# Fitting a helical minibinder to a staphylococcal acetyltransferase

How do you cover a surface that is greasy in some places and charged in others? That is the problem posed by this site on a GCN5-related N-acetyltransferase from Staphylococcus. Nonpolar side chains line a helix, and beside it runs a loop with acidic residues and exposed backbone. Our binder has 75 residues and meets the site mainly with its helices 2 and 3.

The target sequence: MENIEILIKKTPELTPEELVQIMIERVKVFVVEQNCPYQEIDEEDFNAEHVILKKDNQIAAYARLLKTEEDFRIGRVIVVKAYRKNKLGYQLMEIAIDALRKKDAEKSIKISAQEHLLKFYGSFGFKRISETYLEDNIPHVDMILEGK

The starting binder: HLTYEEKFQRIMEALPKYDGRYEKVVKLLQKLYDMSKEIAKQGRGSSLKGSPEYYLVKQQELILEMLEQILDSKE

Co-folded model of the target and the binder:
């Protein structure tokens, strides 16, 4: 458990530096690396909660948590390229799920997952609930982790 | 309705109130803005609802609004 700092903050609780660093990493991954200029930062970010894993004072992994009227959502899942060999994706998801379970263990958690990650999300108990669809020409499926 | 540049100036003027520790935030905001403009100029993967520049400006406006919210909560 070396050097991993875990931060879970709502948007107003972020420092200005933390906010902008998160948004840079999201744009870098979802807009630049995927070559898809679209509106990555959206209005849901105002009331979002951010799970941030830092290593060596740098963002290593990130996820966005949302609460809707019906469920929780996990999205914007990132493991920063330099850290992708460190199994941080599993740690990130466990932390995110635990945080949501502490808020309301009976509420389901939904994700829109890239299809090639189906087994990864399945390892946490998520189950497929849709047919494959394209989002920005990338195959996706909806998955749910049922509440307890 | 403030323009993007007017919102950016308000944030920049507020940052010195918290001493010099926000110089990095200014550099990060400039980097994000430049990166977004560069992507918009390329025009790749354009949104169906408008130009890439429109959407990148909109997301920058949202970032500035969230920064204002954060700064207000610390006063």
């Amino acid at each position: 458990m070396e050097n991993i700092e875990i931060l879970i903050k709502k948007t107003p609780e972020l420092t200005p530096e933390e906010l902008v660093q998160i948004m840079i990493e999201r744009v870098k991954v979802f807009v630049v690396e995927q070559n898809c200029p679209y509106q990555e930062i959206d209005e849901e970010d105002f009331n979002a909660e951010h799970v941030i894993l830092k290593k060596d004072n740098q963002i290593a992994a990130y996820a966005r948590l949302l609460k809707t009227e019906e469920d929780f959502r996990i999205g914007r899942v990132i493991v920063v390229k330099a850290y992708r060999k460190n199994k941080l994706g599993y740690q990130l998801m466990e932390i995110a799920i635990d945080a949501l379970r502490k808020k309301d263990a009976e509420k389901s958690i939904k994700i829109s997952a890239q299809e090639h990650l189906l087994k990864f999300y399945g390892s946490f108990g998520f189950k497929r609930i849709s047919e494959t669809y394209l989002e920005d020409n990338i195959p996706h499926v909806d998955m749910i982790l049922e509440g307890k | 309705h403030l323009t993007y540049e007017e919102k950016f100036q308000r944030i920049m003027e507020a940052l010195p109130k918290y001493d010099g520790r926000y110089e990095k935030v200014v550099k990060l905001l400039q980097k994000l803005y430049d990166m977004s403009k560069e992507i918009a100029k390329q025009g790749r993967g354009s949104s169906l609802k408008g130009s890439p520049e429109y959407y990148l400006v909109k997301q920058q406006e949202l970032i500035l609004e969230m920064l204002e919210q954060i700064l207000d909560s610390k006063e």

All the structures and effects here come from computation, and none from experiment. Mutations are always in the binder, and each mutant is compared with the baseline, the best design up to that point.

## Helix 2 and its surroundings

We begin with K41E, which leaves predicted binding essentially unchanged. It reverses a charge on helix 2, but neither side chain makes steady contact with the target.

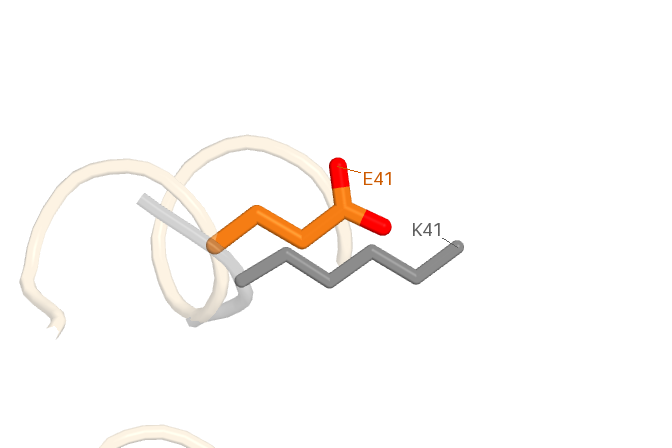
K41E, with no target residue near enough to draw; close-ups show the old side chain in gray, the new in orange and target residues in blue. Throughout, dashed lines are the polar contacts of just the one model drawn; the text counts only contacts that most of the models share.

With S47L, computed binding stays about level. This loop position remains out of the target's reach, even with the larger, greasier leucine.

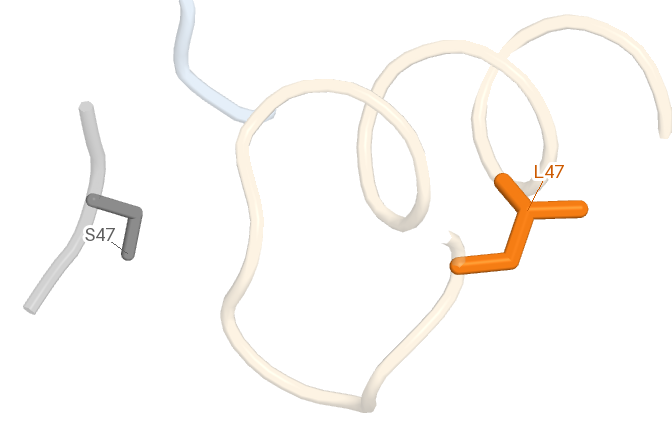
S47L, with the old binder laid onto the new pose and no target residue close enough to show.

S36F is predicted to stabilize the complex. The serine on helix 2 made no lasting contact, whereas phenylalanine rests against target V27 and I41, plausibly filling a nonpolar gap. Elsewhere, binder L32 reaches target M23, and binder R21 and K58 form salt bridges with target E17 and E43, respectively. F36 joins the baseline.

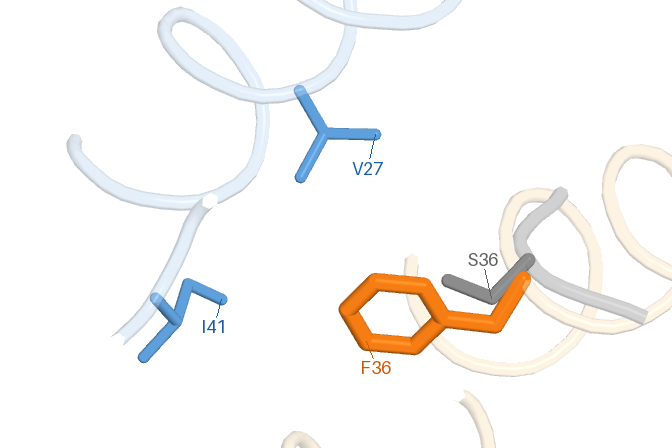
S36F with target V27 and I41.

P16K/K31E is expected to enhance affinity. Binder loop position 16 is clear of the target before and after. Position 31 keeps its contact with target I24, but no longer holds a positive charge near target K28. Relief of that repulsion is a reasonable explanation, although the two mutations are not tested separately. We keep both.

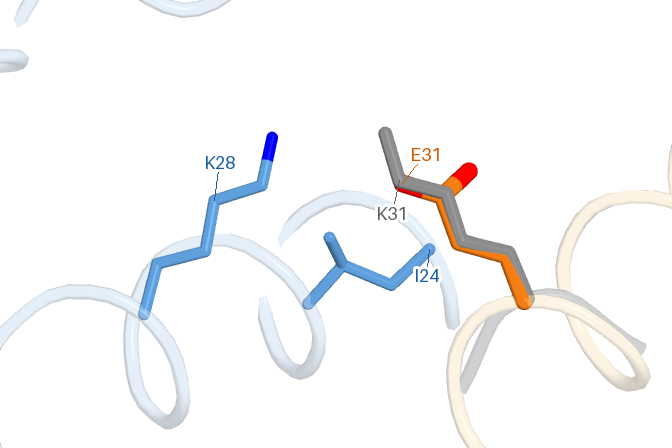
K31E with target I24 and K28.

For Y18E/R21D/L67I, predicted binding is about the same. Binder position 18 gives up target P16, position 21 loses its salt bridge to target E17, and isoleucine 67 retains target P16 but not L19. The contacts do not explain why these losses are tolerated, and the baseline stands.

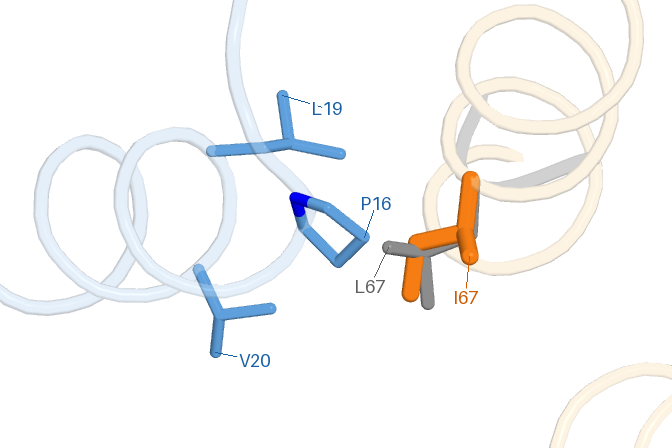
L67I with target P16, L19 and V20.

G43K has little effect on computed binding. The new lysine on helix 2 only grazes target N35, while binder R44 loses its hydrogen bond to that same residue.

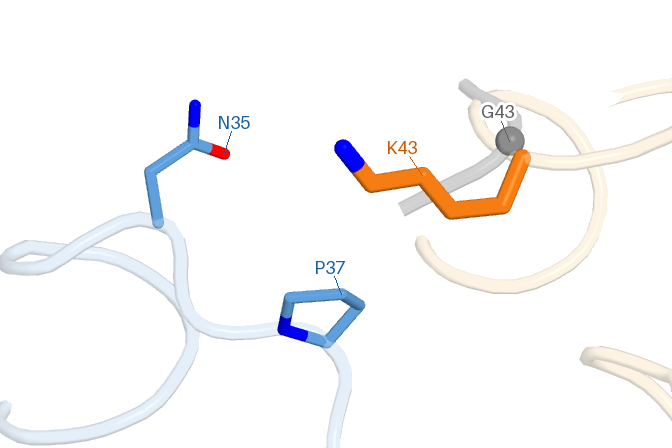
G43K with target N35 and P37.

## Helix 1 and the helix 2–3 face

M12F, in helix 1, ties with the baseline by the score. Neither methionine nor phenylalanine engages the target, though the bond from binder R44 to target N35 again disappears.

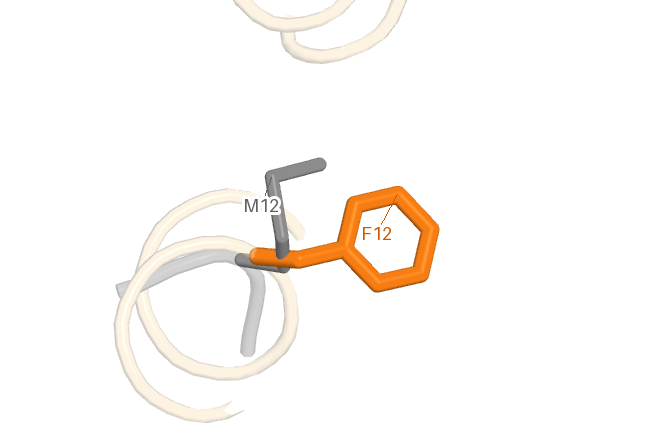
M12F, with no target residue within drawing range.

With E31S/L62V, computed binding goes down. Serine 31 lets go of target I24. On helix 3, leucine 62 lay against target I41, D42, E43 and F46, and the shorter valine keeps only I41 and F46. The pose shifts, adding some contacts but breaking both salt bridges to target E17. Lost side-chain reach is a likely cause, but we cannot divide the blame.

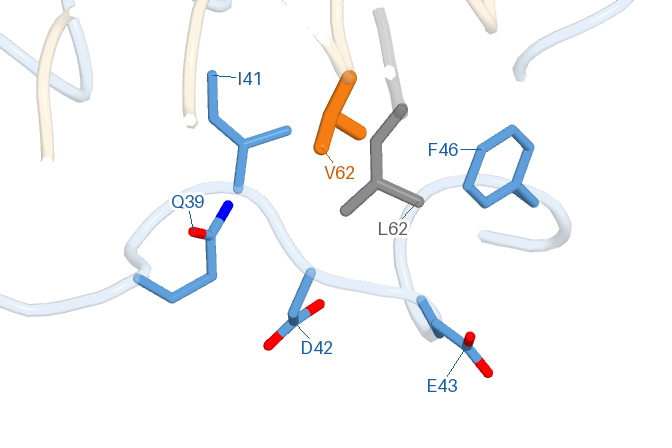
L62V with target Q39, I41, D42, E43 and F46.

S47V leaves predicted binding roughly where it was. Valine brushes target P37, and binder R44 loses its bond to target N35. Neither nonpolar replacement at this loop position has earned a place.

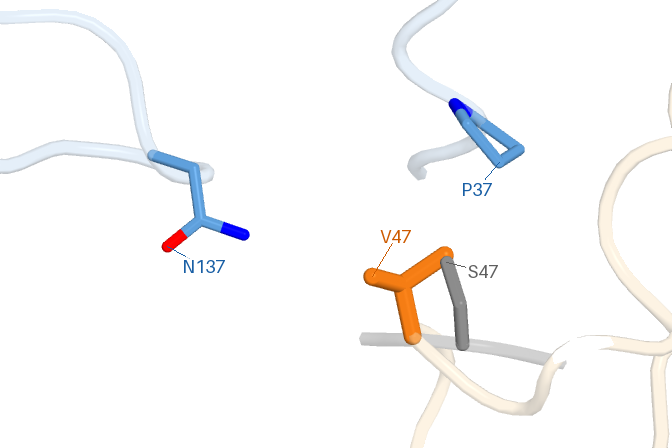
S47V with target P37 and N137.

L29H/I63F/K74H is predicted to destabilize the complex severely. Polar histidine 29 loses the leucine's contact with target V20. Phenylalanine 63 adds target L19, V20 and M23 to the isoleucine's contact with I41, while position 74 remains marginal. Binder K24 and R44 also lose their polar partners. The ring may crowd the interface, or losing the leucine may matter more. Either way, touching more residues does not guarantee a better fit.

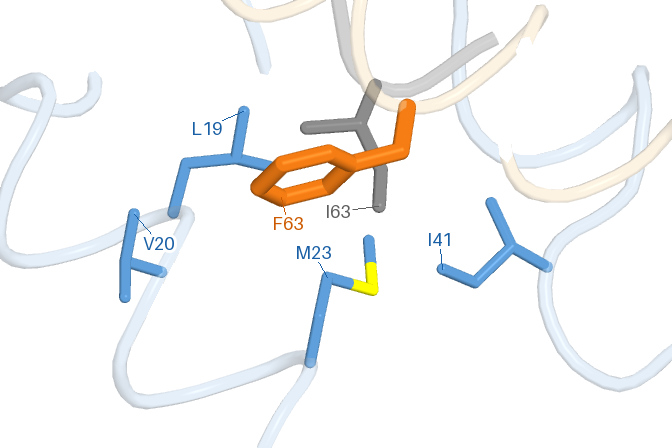
I63F with target L19, V20, M23 and I41.

## The far end of helix 3

Q69R is superior by the score. Glutamine lay against target P12, and arginine lies instead on target F46, where its long chain and flat, charged tip may suit the aromatic ring. Binder I39 and P52 pick up target V32 and P37, and binder Q59 gains a hydrogen bond to the backbone of target Y38. Both salt bridges to target E17 vanish, so they appear dispensable. R69 is carried forward.

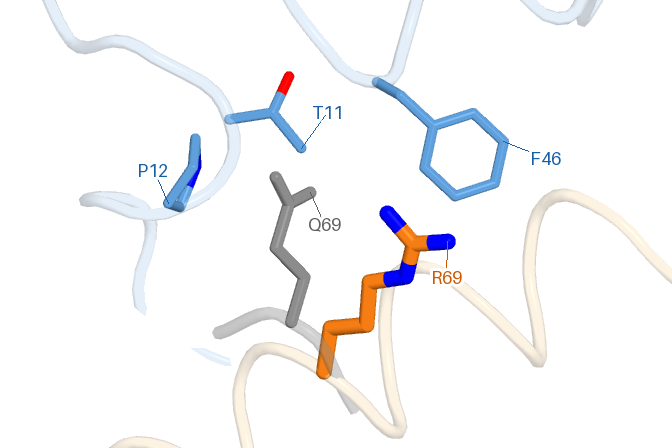
Q69R with target T11, P12 and F46.

L67V is expected to reduce affinity. Leucine sat firmly on target P16 and L19, but valine, one carbon smaller, only skims these and V20. It seems too short for this nonpolar patch, and the return of the salt bridge from binder K24 to target E17 does not compensate.

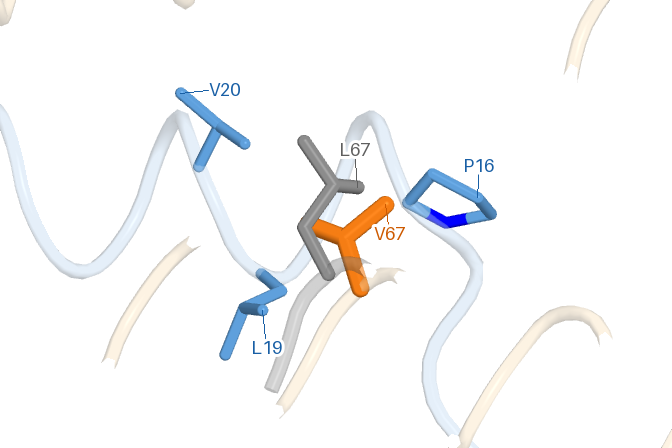
L67V with target P16, L19 and V20.

Under I70L, predicted binding is practically unchanged. Leucine keeps target L14, P16 and L19 and adds P12, and binder K24 again pairs with target E17. Either isomer appears to serve, and I70 stays.

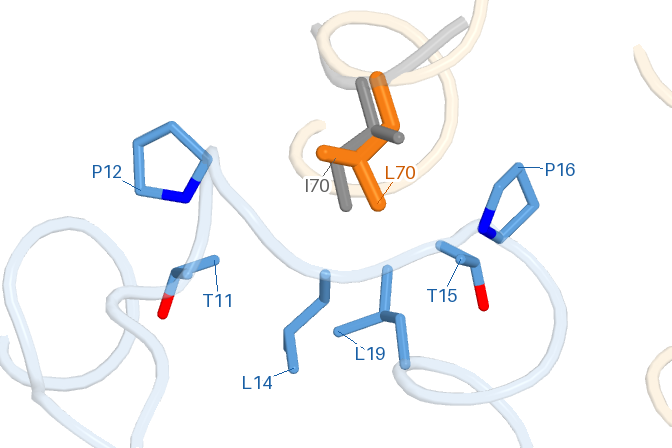
I70L with target T11, P12, L14, T15, P16 and L19.

## The target's loop and the flanking patches

Q59D is inferior by the score. This helix 3 glutamine hydrogen-bonds to the backbone of target Y38, E40 and I41, and the shorter aspartate keeps only the last two. Nearby, binder K58 trades its salt bridge with target E43 for contact with Q39, and binder L62 also loses E43. These losses may account for the decline.

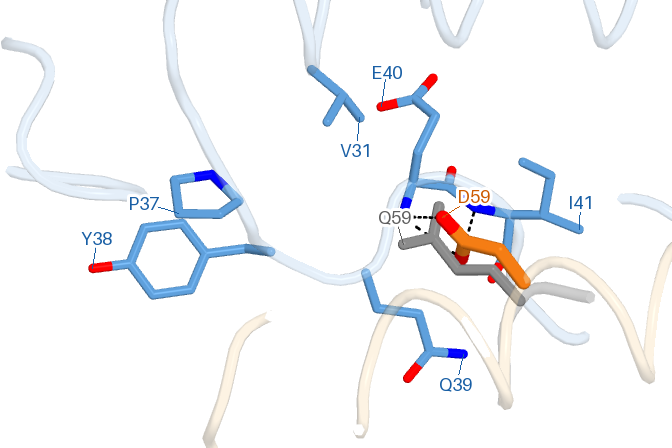
Q59D with target V31, P37, Y38, Q39, E40 and I41.

In Y18P/G43K/Q59D, predicted binding is improved. Aspartate 59 makes the same reduced set of bonds, with the same losses around target E43. Lysine 43 now hydrogen-bonds to target N35, while binder position 18 is off the target both before and after. The new bond may help, and proline may stiffen the binder's loop. Yet G43K alone was neutral on an earlier baseline and Q59D alone was unfavorable, so the credit belongs to the combination. All three enter the baseline.

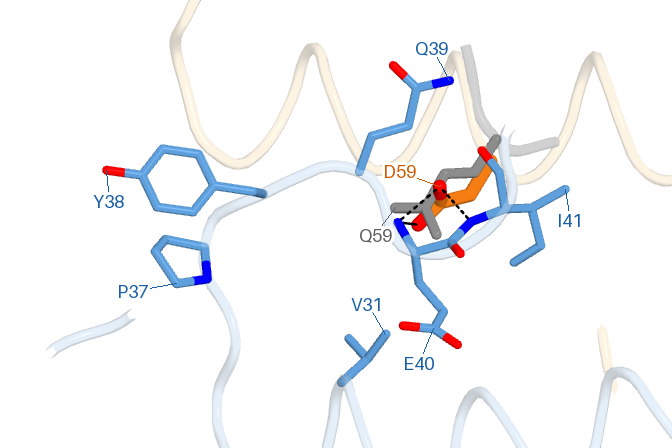
Q59D in the triple mutant, with target V31, P37, Y38, Q39, E40 and I41.

Computed binding hardly moves with A40L/I70L. Position 40 on helix 2 finds no partner as either residue, and leucine 70 exchanges target P16 for P12. We adopt neither mutation.

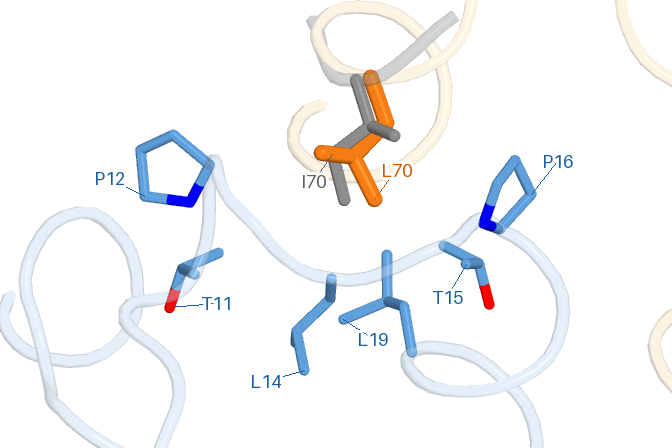
I70L with target T11, P12, L14, T15, P16 and L19.

L67I/R69N is expected to reduce affinity sharply. Isoleucine 67 leaves target P16 and L19 for V20, and the short asparagine scarcely reaches target F46. Two patches loosen at once. Because L67I was tolerated in an earlier combination, we cannot assume that it is responsible on its own.

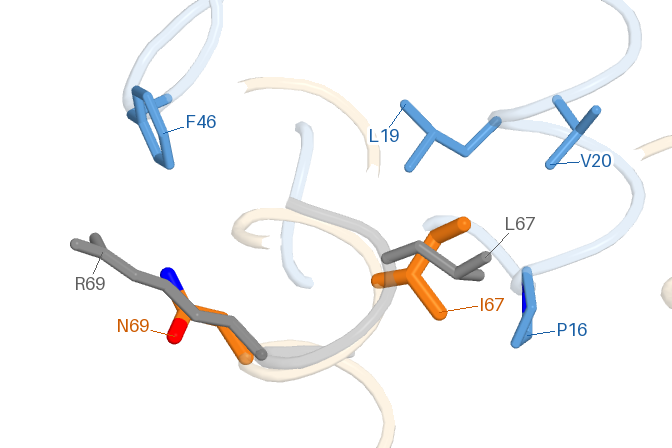
L67I/R69N with target P16, L19, V20 and F46.

With I63L/I70L/D72E, predicted binding is reduced. Leucine 63 keeps target M23 but swaps I41 for L19, and binder M66 loses M23. Leucine 70 again trades target P16 for P12, and position 72 makes no steady contact. Since I70L was neutral before, suspicion falls on position 63, though that mutation is never isolated.

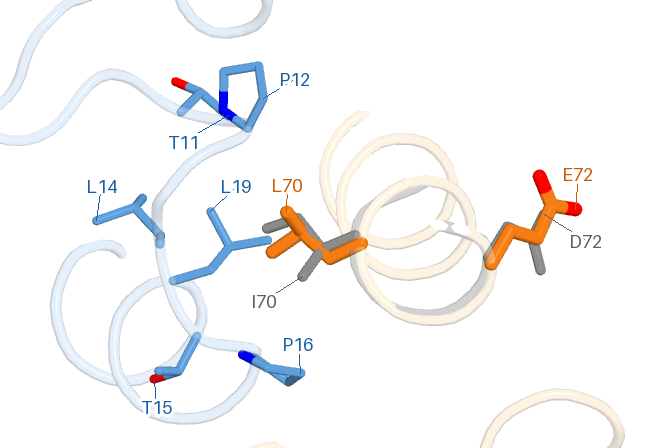
I70L/D72E with target T11, P12, L14, T15, P16 and L19.

## What the site asks of a binder

The best design carries P16K/Y18P/K31E/S36F/G43K/Q59D/Q69R. It is far superior to the start by the score, and its interface is predicted with confidence.

Its sequence: HLTYEEKFQRIMEALKKPDGRYEKVVKLLQELYDMFKEIAKQKRGSSLKGSPEYYLVKDQELILEMLERILDSKE

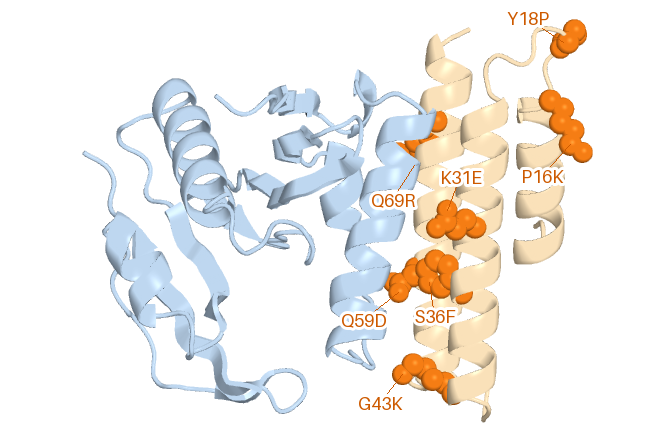
The final complex, with the target in pale blue, the binder in pale orange and side chains that differ from the start as orange spheres.

The predictions favor a broad nonpolar face. On helix 2, binder V25, L28, L29, L32, M35 and I39 follow the target's helix from P16 to V32, and an aromatic residue at 36 adds contact with target V27. On helix 3, the favored residues are leucine at 62 against target I41 and F46, isoleucine at 63 between target M23 and I41, and leucine at 67 on target P16 and L19. Binder M66 lies on target M23 and F46, and position 70 accepts isoleucine or leucine.

Around that face, the models favor arginine at 69 over target F46, and a polar side chain at 59 that bonds to the backbone of target E40 and I41. Aspartate is favored there only alongside binder P18 and K43, the latter reaching target N35. Glutamate at 31, introduced together with K16, avoids placing a positive charge beside target K28.

The predictions argue against shortening the side chain at 67 and, less directly, against shortening 62 or 69, making 29 polar or reshaping 63. They offer little reward for salt bridges to target E17, or for the substitutions tried at binder positions 12, 40, 41 and 47, which have little or no contact with the target.